# Substitutions in a minibinder against a probable molybdenum cofactor guanylyltransferase

The target is a probable molybdenum cofactor guanylyltransferase from a Marinimicrobia bacterium.

Target sequence: MISASAFILIGGKSDRFGSQKWQSIIAGKSVFDHIWDACSGFEHRFVIGKKKPHKLVKPFIFDELEIQAPINGLYTALKHSKTDWILLLSCDLPLIDADVFQTLWDTRTKEADAVIPVAYDRNQGTSALYHKRILPHLESTFQHADHSLYSLTEKLNSIKVEFRDDKRFWNMNTKKDFVEISNFIANKV

Starting binder: MPPNAKDNIISLEDARIIRDAKRRIRSGSLTDKGDKRRMYILLRAILERTKNPSLRRDLLELMRAL

Folding the sequences together gives this model.
């Protein structure tokens, strides 16, 4: 059990995918359900988005800012969280698992502001832990032009965990990705 | 003060060692003196390659708990 709240982001742009990718079915479950179930060890789980899907019965929180960037979801999560630590998680990682989250959780320090995976040579800021104390830094950031998670996390006291090319961080961004990930899962039988 | 980005990266292997150490201390399952010594050596090696001040402080506390 992780004494934190997981916030799963839906409804971002799907330009390269052409549809709502989190609804795609892999191995009998939607991508959303794979990710939701991976977060079952968290004390609380929420969905964040601009629009509540008609048939979603999970706890839902509307984005509070008009900025079209993942940092908006982070702000919304921190404002609503009852726990000091939160997971911010995009809904495009169908292979993500609870072991990743436990590893990040146990790498926390008393003074760290964030625990961020590094995979595929990138900061995985939308599969990372953030402490609620960063909220003033976020509010300051919105007064500037640069709203990237990368810029924010470089200013924070961040602990980074190097995963290299770990397939649990394989982003499903295109229909080609969907096919490849589906085949990967099918071949693990 | 934010550290250099490279100074804040730990390997997945090192993160798993820290996780295992915390789990064993929390559960009280690390009772063998040889196992404690091995864990101490592993954590010290991580400490030697870690520059982040908050991680170093937490590692030292973890090592003292062995």
């Amino acid at each position: 059990m992780i004494s934190a709240s997981a916030f799963i982001l839906i409804g971002g742009k799907s330009d390269r995918f052409g549809s709502q990718k989190w609804q795609s079915i892999i191995a009998g479950k939607s991508v959303f359900d794979h990710i939701w179930d991976a977060c079952s060890g968290f004390e609380h789980r929420f969905v964040i988005g601009k629009k509540k899907p008609h048939k979603l019965v999970k706890p839902f929180i509307f984005d509070e800012l008009e900025i079209q960037a993942p940092i908006n979801g982070l702000y919304t999560a921190l404002k609503h969280s009852k726990t000091d630590w939160i997971l911010l998680l995009s809904c495009d990682l169908p292979l993500i698992d609870a072991d990743v989250f436990q590893t990040l959780w146990d790498t926390r320090t008393k003074e760290a502001d964030a625990v961020i995976p590094v995979a595929y040579d990138r900061n995985q800021g939308t599969s990372a832990l953030y402490h609620k104390r960063i909220l003033p830094h976020l509010e300051s950031t919105f007064q500037h032009a640069d709203h990237s998670l990368y810029s924010l996390t470089e200013k924070l006291n961040s602990i980074k965990v190097e995963f290299r090319d770990d397939k649990r961080f394989w982003n499903m961004n295109t229909k080609k990705d969907f096919v490849e990930i589906s085949n990967f899962i099918a071949n693990k039988v | 003060m934010p550290p250099n980005a490279k100074d804040n990266i730990i390997s997945l292997e090192d993160a798993r060692i820290i996780r295992d150490a915390k789990r064993r201390i929390r559960s009280g399952s690390l009772t063998d003196k040889g196992d404690k010594r091995r864990m101490y050596i592993l954590l010290r090696a991580i400490l030697e390659r870690t520059k982040n001040p908050s991680l170093r402080r937490d590692l030292l506390e973890l090592m003292r708990a062995l």

All structures and binding effects described here are computed, and none has been measured.

## Variant 1

Together, N8→L, I9→L and S54→M are predicted to be tolerated, with no clear change in rank. In the binder's opening loop, L8 gives up asparagine's hydrogen bond to the backbone of target S158 but stays paired with the K160 backbone. On the binder's strand, L9 reaches target V118. In helix 3, M54 trades a hydrogen bond to target T109 for broader packing that extends to A112, N157 and S158. Added packing may offset the lost polar contacts. The starting design is kept.

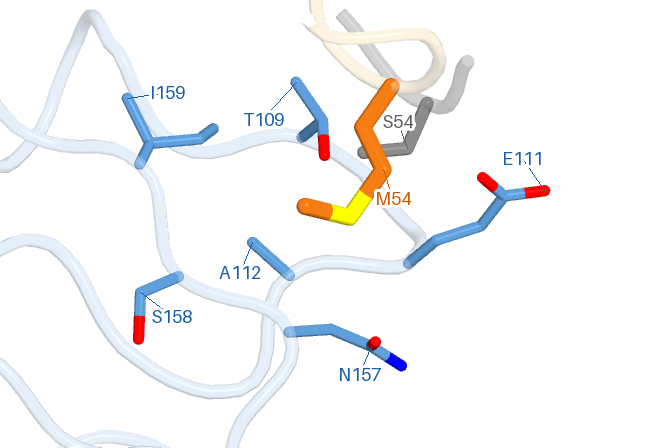
S54→M, with the old side chain in gray, the new one in orange, and target residues including T109, E111 and N157 in blue. These views use one predicted model apiece and draw its polar contacts as dashes; a bond that most other predictions lack is treated as absent in the text.

## Variant 2

The combination S11→L, R19→P and R57→Q ranks far worse than the starting design and is dropped. In helix 1, binder R19 forms salt bridges with target D99 and D106 and a hydrogen bond to T103. Proline merely rests against D106 and, lacking a backbone NH, may also distort the helix. Binder Q57 loses the salt bridge to target E111, while L11 adds packing against E162. Proline is a plausible cause, though it is not tested alone.

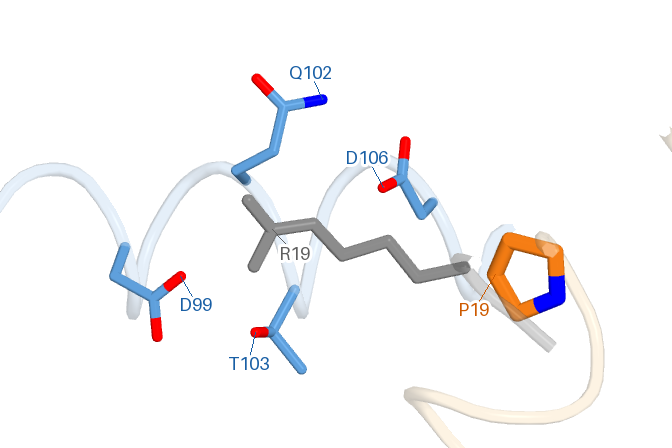
R19→P beside target D99, Q102, T103 and D106.

## Variant 3

With P3→D, N8→Y and R26→E, the binder is predicted to bind far more weakly than the starting design, which stays. Binder Y8 only grazes target K160, losing both the backbone pairing there and the hydrogen bond to S158. The bulky ring may fit poorly at the entrance to the strand. Binder E26 puts an acid where arginine lightly touched target D106, which could also be unfavorable. Position 3 makes no lasting contact in either form.

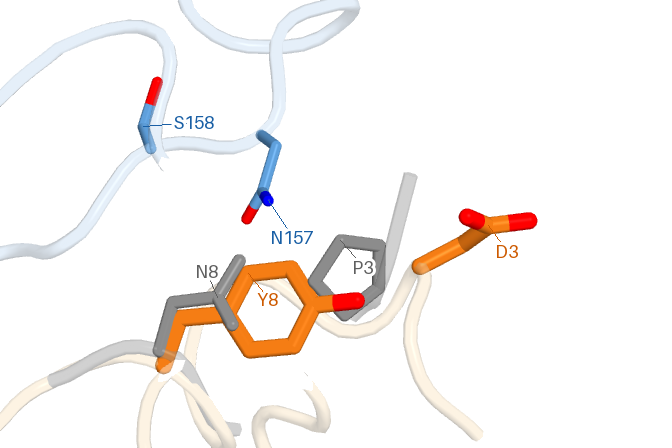
N8→Y and P3→D, shown with target N157 and S158.

## Variant 4

R16→K alone comes out ahead in the prediction and gives the best design so far. In helix 1, binder R16 forms a salt bridge with target D99 but also lies near the positive target R168. Lysine only brushes D99, and the close approach of like charges disappears. Relief of that repulsion seems to be worth more than the salt bridge.

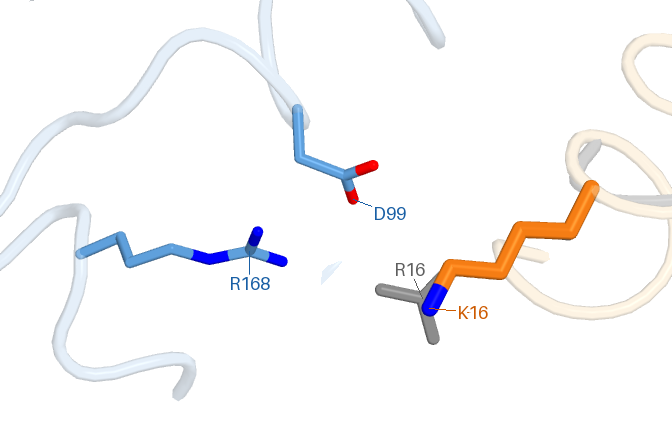
R16→K with target D99 and R168.

## Variant 5

Adding L12→Y and A15→S leaves the ranking about level with the best design so far, so neither is adopted. Binder Y12 keeps leucine's backbone pairing with target E162 and its contact with F163, then adds packing against T103 and hydrogen bonds to D99 and R168. Binder S15 gains a hydrogen bond to target T107, while K22 loses one to the R108 backbone. The contacts do not explain why this richer network brings no gain.

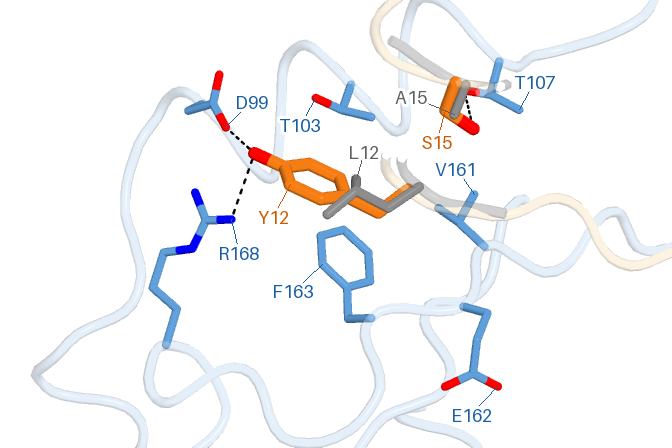
L12→Y and A15→S among target D99, T103, T107, F163 and R168.

## Variant 6

R26→Q, S54→A and R57→L are predicted to be severely damaging as a set and are discarded. In the best design so far, binder R26 forms a salt bridge with target D106, S54 hydrogen-bonds to T109, and R57 pairs with E111. None of the replacements keeps its polar link, and binder D58 and E61 also release target K110. Loosening helices 1 and 3 at once may account for the size of the drop.

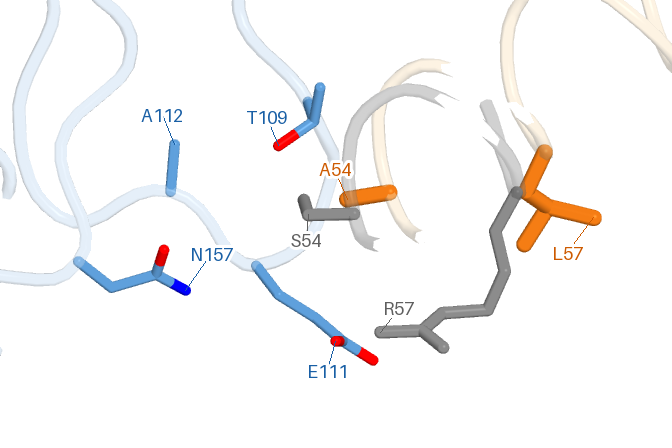
S54→A and R57→L near target T109, E111, A112 and N157.

## Variant 7

The variant carrying R19→H, K22→Y and S54→T is expected to be a much weaker binder and is set aside. Before the change, binder R19 and K22 engage the target from D99 to R108, and S54 bonds to target T109. Afterward the binder cannot be placed reliably, so there are no new contacts to interpret. Removing positive charge opposite an acidic patch is one possible cause.

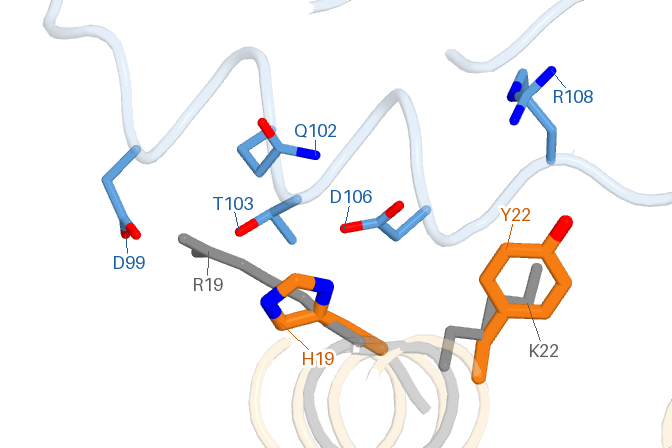
R19→H and K22→Y with target D99, Q102, T103, D106 and R108.

## Variant 8

On its own, R26→L ranks worse than the best design so far. Leucine cannot replace the salt bridge to target D106 and finds no stable partner. Binder I9 also slips away from target V118 and E162. This isolated substitution suggests that the arginine's charge pairing matters, and that its removal contributes to the declines in variants 3 and 6. R26 is retained.

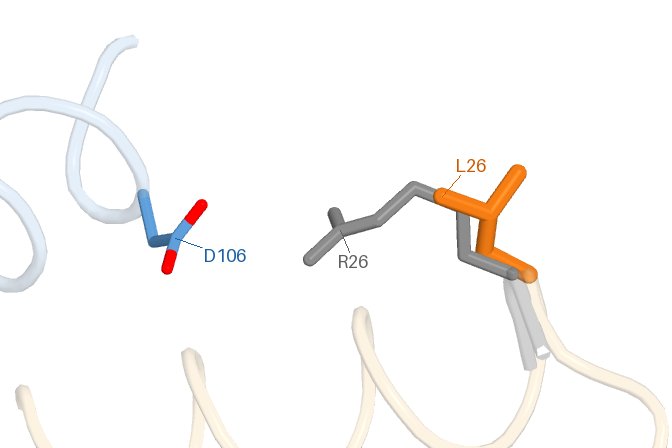
R26→L beside target D106.

## Variant 9

L12→F comes out behind in the prediction and is not kept. Binder F12 lies against target T103 and F163 and preserves the backbone pairing with E162, much as tyrosine does. Without a hydroxyl, however, it cannot bond to target D99 or R168. Binder K22 and D58 also lose hydrogen bonds to the target backbone at R108 and K110. A ring here may carry a cost that polar contacts have to repay.

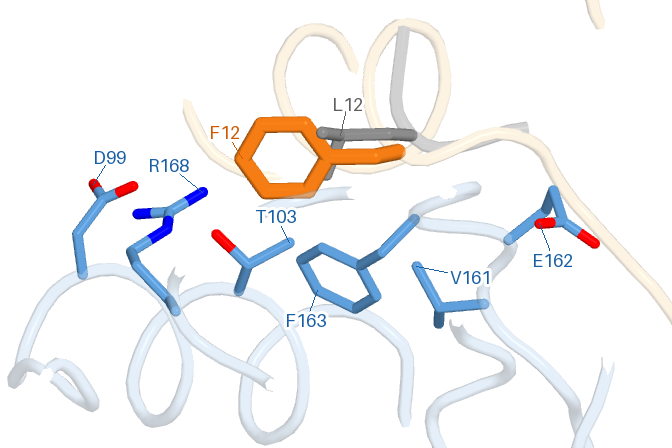
L12→F among target D99, T103, E162, F163 and R168.

## Variant 10

Weaker binding is predicted for K16→R, R57→I and E61→D, so the best design so far stands. The restored binder R16 again approaches target R168, this time without a salt bridge to D99. In helix 3, I57 loses the pairing with target E111, and the shorter D61 no longer reaches target K110. The result agrees with the preference for lysine in variant 4, although the helix 3 substitutions may contribute.

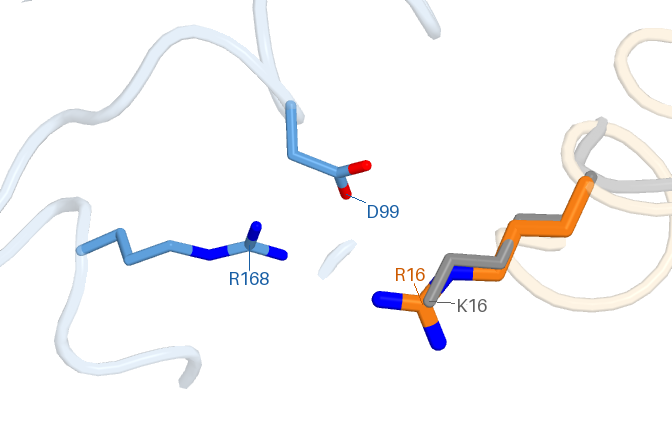
K16→R with target D99 and R168.

## Variant 11

The pair L55→M and R57→E is predicted to be neutral and is not carried forward. Binder M55 covers target T109 and I159 just as leucine does. Binder E57 turns the salt bridge with target E111 into a meeting of like charges. Since even this reversal is tolerated, the bridge is probably dispensable, unless methionine compensates. Its loss alone is therefore unlikely to explain variants 2, 6 and 10.

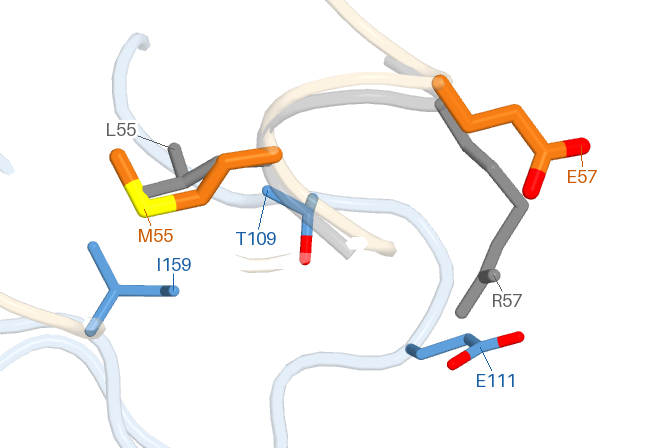
L55→M and R57→E beside target T109, E111 and I159.

## Variant 12

P2→K, L12→Y and M39→A are together predicted to be advantageous, and all join K16 in the best design so far. Binder Y12 again adds hydrogen bonds to target D99 and R168, with its ring against T103 and F163. A hydroxyl that can both donate and accept suits this mixed-charge site. Binder positions 2 and 39 have no lasting target contact before or after. Tyrosine cannot take sole credit, because it brings no gain alongside A15→S in variant 5.

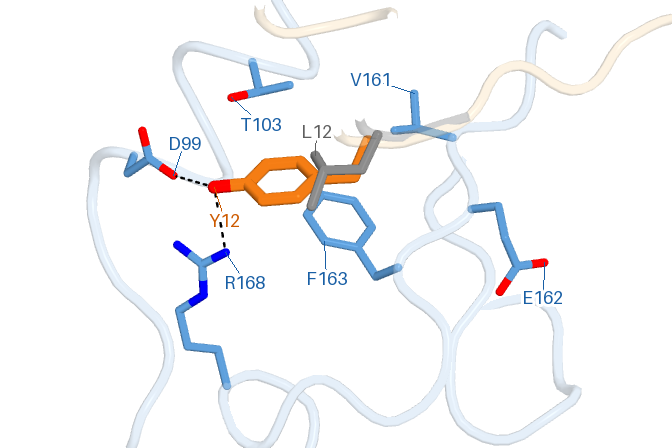
L12→Y among target D99, T103, E162, F163 and R168.

## Variant 13

Combining R19→A, K22→R and R26→A puts the variant far behind in the prediction, and it is dropped. Binder A19 still touches target D106 but loses arginine's bonds to D99 and T103, while A26 gives up the salt bridge to D106. Binder R22 preserves lysine's hydrogen bond to the D106 backbone. The alanines are the likelier cause, as they strip polar partners from the target's acidic helix.

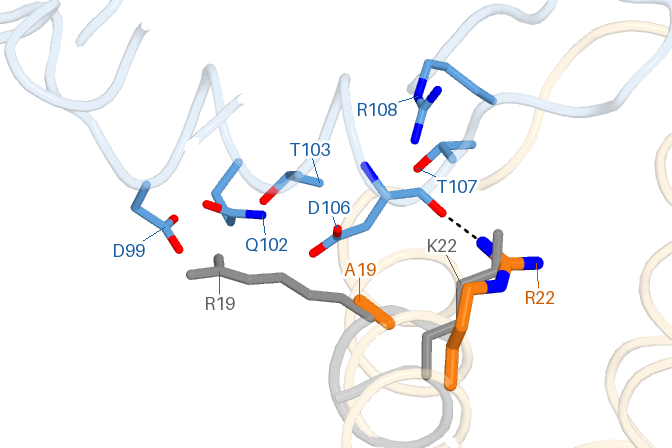
R19→A and K22→R with target D99, T103, D106 and R108.

## Variant 14

The single substitution I18→E ranks far worse than the best design so far. Binder I18 only skims target D106, and glutamate makes no persistent contact. Elsewhere, binder R26 loses its salt bridge to D106, and S54 switches its hydrogen bond from target T109 to E111. The new acid may be repelled by D106, or it may disturb the binder packing that positions helix 1. Isoleucine stays.

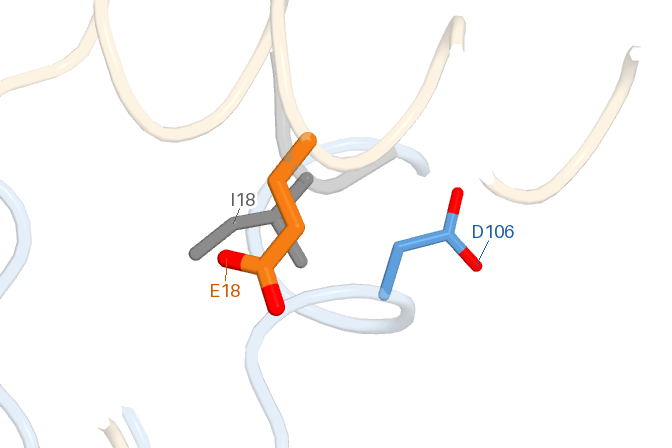
I18→E near target D106.

## Variant 15

N8→T, I9→D and K22→N yield a design that is expected to bind more weakly, and none is retained. The binder shifts on the target. Its T8 takes over the contacts of I9 with target V118, K160 and E162, while D9 assumes the backbone pairing with K160, suggesting a slip in strand register. Binder N22 loses the hydrogen bond to the backbone of target D106, and R26 loses its salt bridge to that residue.

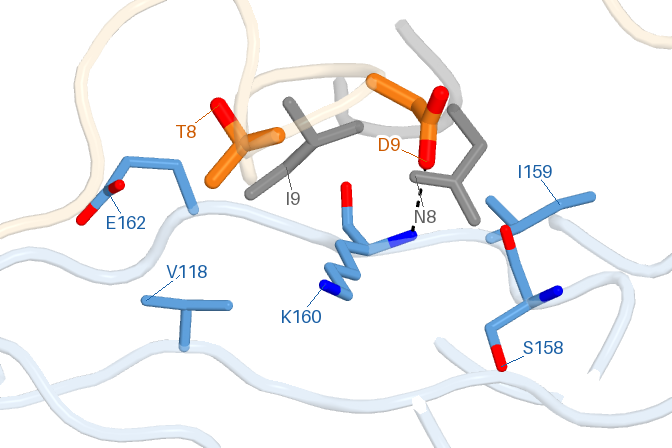
N8→T and I9→D, with the old binder laid onto the new pose, beside target V118, S158, I159, K160 and E162.

## Variant 16

Pairing K16→F with S54→V is predicted to be highly damaging, leaving the best design so far unchanged. No dependable binding arrangement emerges, so any explanation is tentative. Valine lacks the hydroxyl that binder S54 offers target T109, and, like threonine in variant 7, it is β-branched and less suited to a helix. Phenylalanine replaces a lysine that lightly touches target T103, putting a nonpolar ring in charged surroundings.

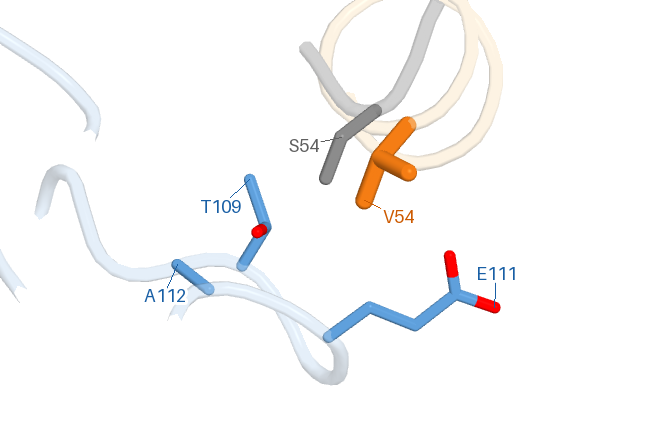
S54→V with target T109, E111 and A112.

## Variant 17

With R19→S and R23→Q, the binder is predicted to bind more tightly and becomes the best design so far. Binder S19 gives up arginine's bonds to target D99 and T103 but hydrogen-bonds to D106. Binder Q23 settles against target Q102, whereas R23 has no stable partner. Binder A15 and K22 gain packing with target V161 and D106, respectively, so helix 1 may sit more snugly. Serine supplies a hydrogen bond that proline and alanine lack, though its effect cannot be separated from that of Q23.

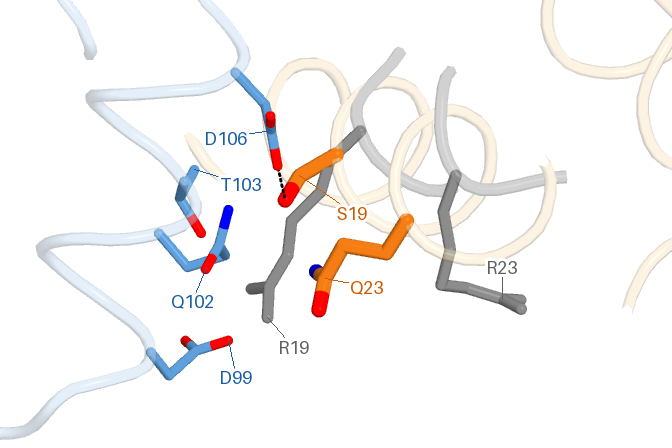
R19→S and R23→Q beside target D99, Q102, T103 and D106.

## Variant 18

P3→M ranks about the same as the best design so far and is not adopted. Binder P3 makes only glancing contact with target E154, and methionine holds no steady contact at all. This loop position appears to contribute little to the interface.

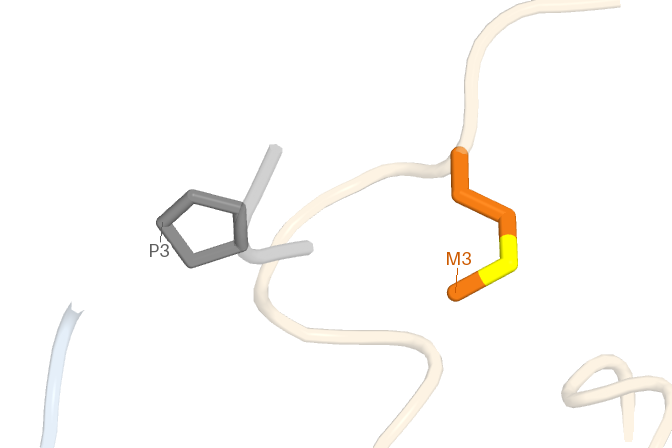
P3→M, with the old binder laid onto the new pose and no target residue close enough to be drawn.

## What the predictions favor

The overall best is variant 17, which ranks far better than the starting design. It carries P2→K, L12→Y, R16→K, R19→S, R23→Q and M39→A.

Final binder: MKPNAKDNIISYEDAKIISDAKQRIRSGSLTDKGDKRRAYILLRAILERTKNPSLRRDLLELMRAL

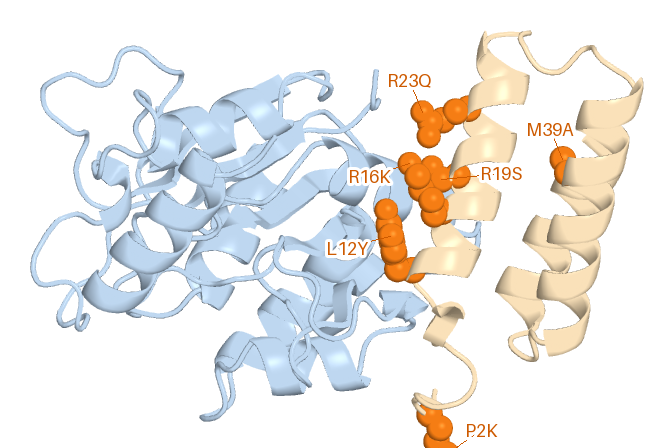
The final complex, with the target in pale blue, the binder in pale orange, and side chains that differ from the start as orange spheres.

The final interface is modelled with confidence. The predictions favor a binder whose N8, I10 and Y12 pair backbone to backbone with the target strand at K160 and E162. Binder N8 also bonds to target S158, and nonpolar side chains at 9, 10 and 15 cover that strand. At position 12, leucine serves, while tyrosine also reaches target D99 and R168.

Along the target's acidic helix, the favored binder offers lysine at 16, serine at 19 together with glutamine at 23, and positive side chains at 22 and 26 facing target D106. Single substitutions give the clearest support to binder K16, R26 and the hydrophobic I18. In helix 3, binder S54 bonds to target T109, and leucine or methionine at 55 covers T109 and I159. The charge at 57 seems less important.

The predictions disfavor phenylalanine at binder position 12, arginine at 16, glutamate at 18 and loss of arginine at 26. Less certainly, because they appear only in combinations, they also argue against tyrosine at 8, aspartate at 9, proline, histidine or alanine at 19, uncharged residues at 22, and alanine or β-branched residues at 54.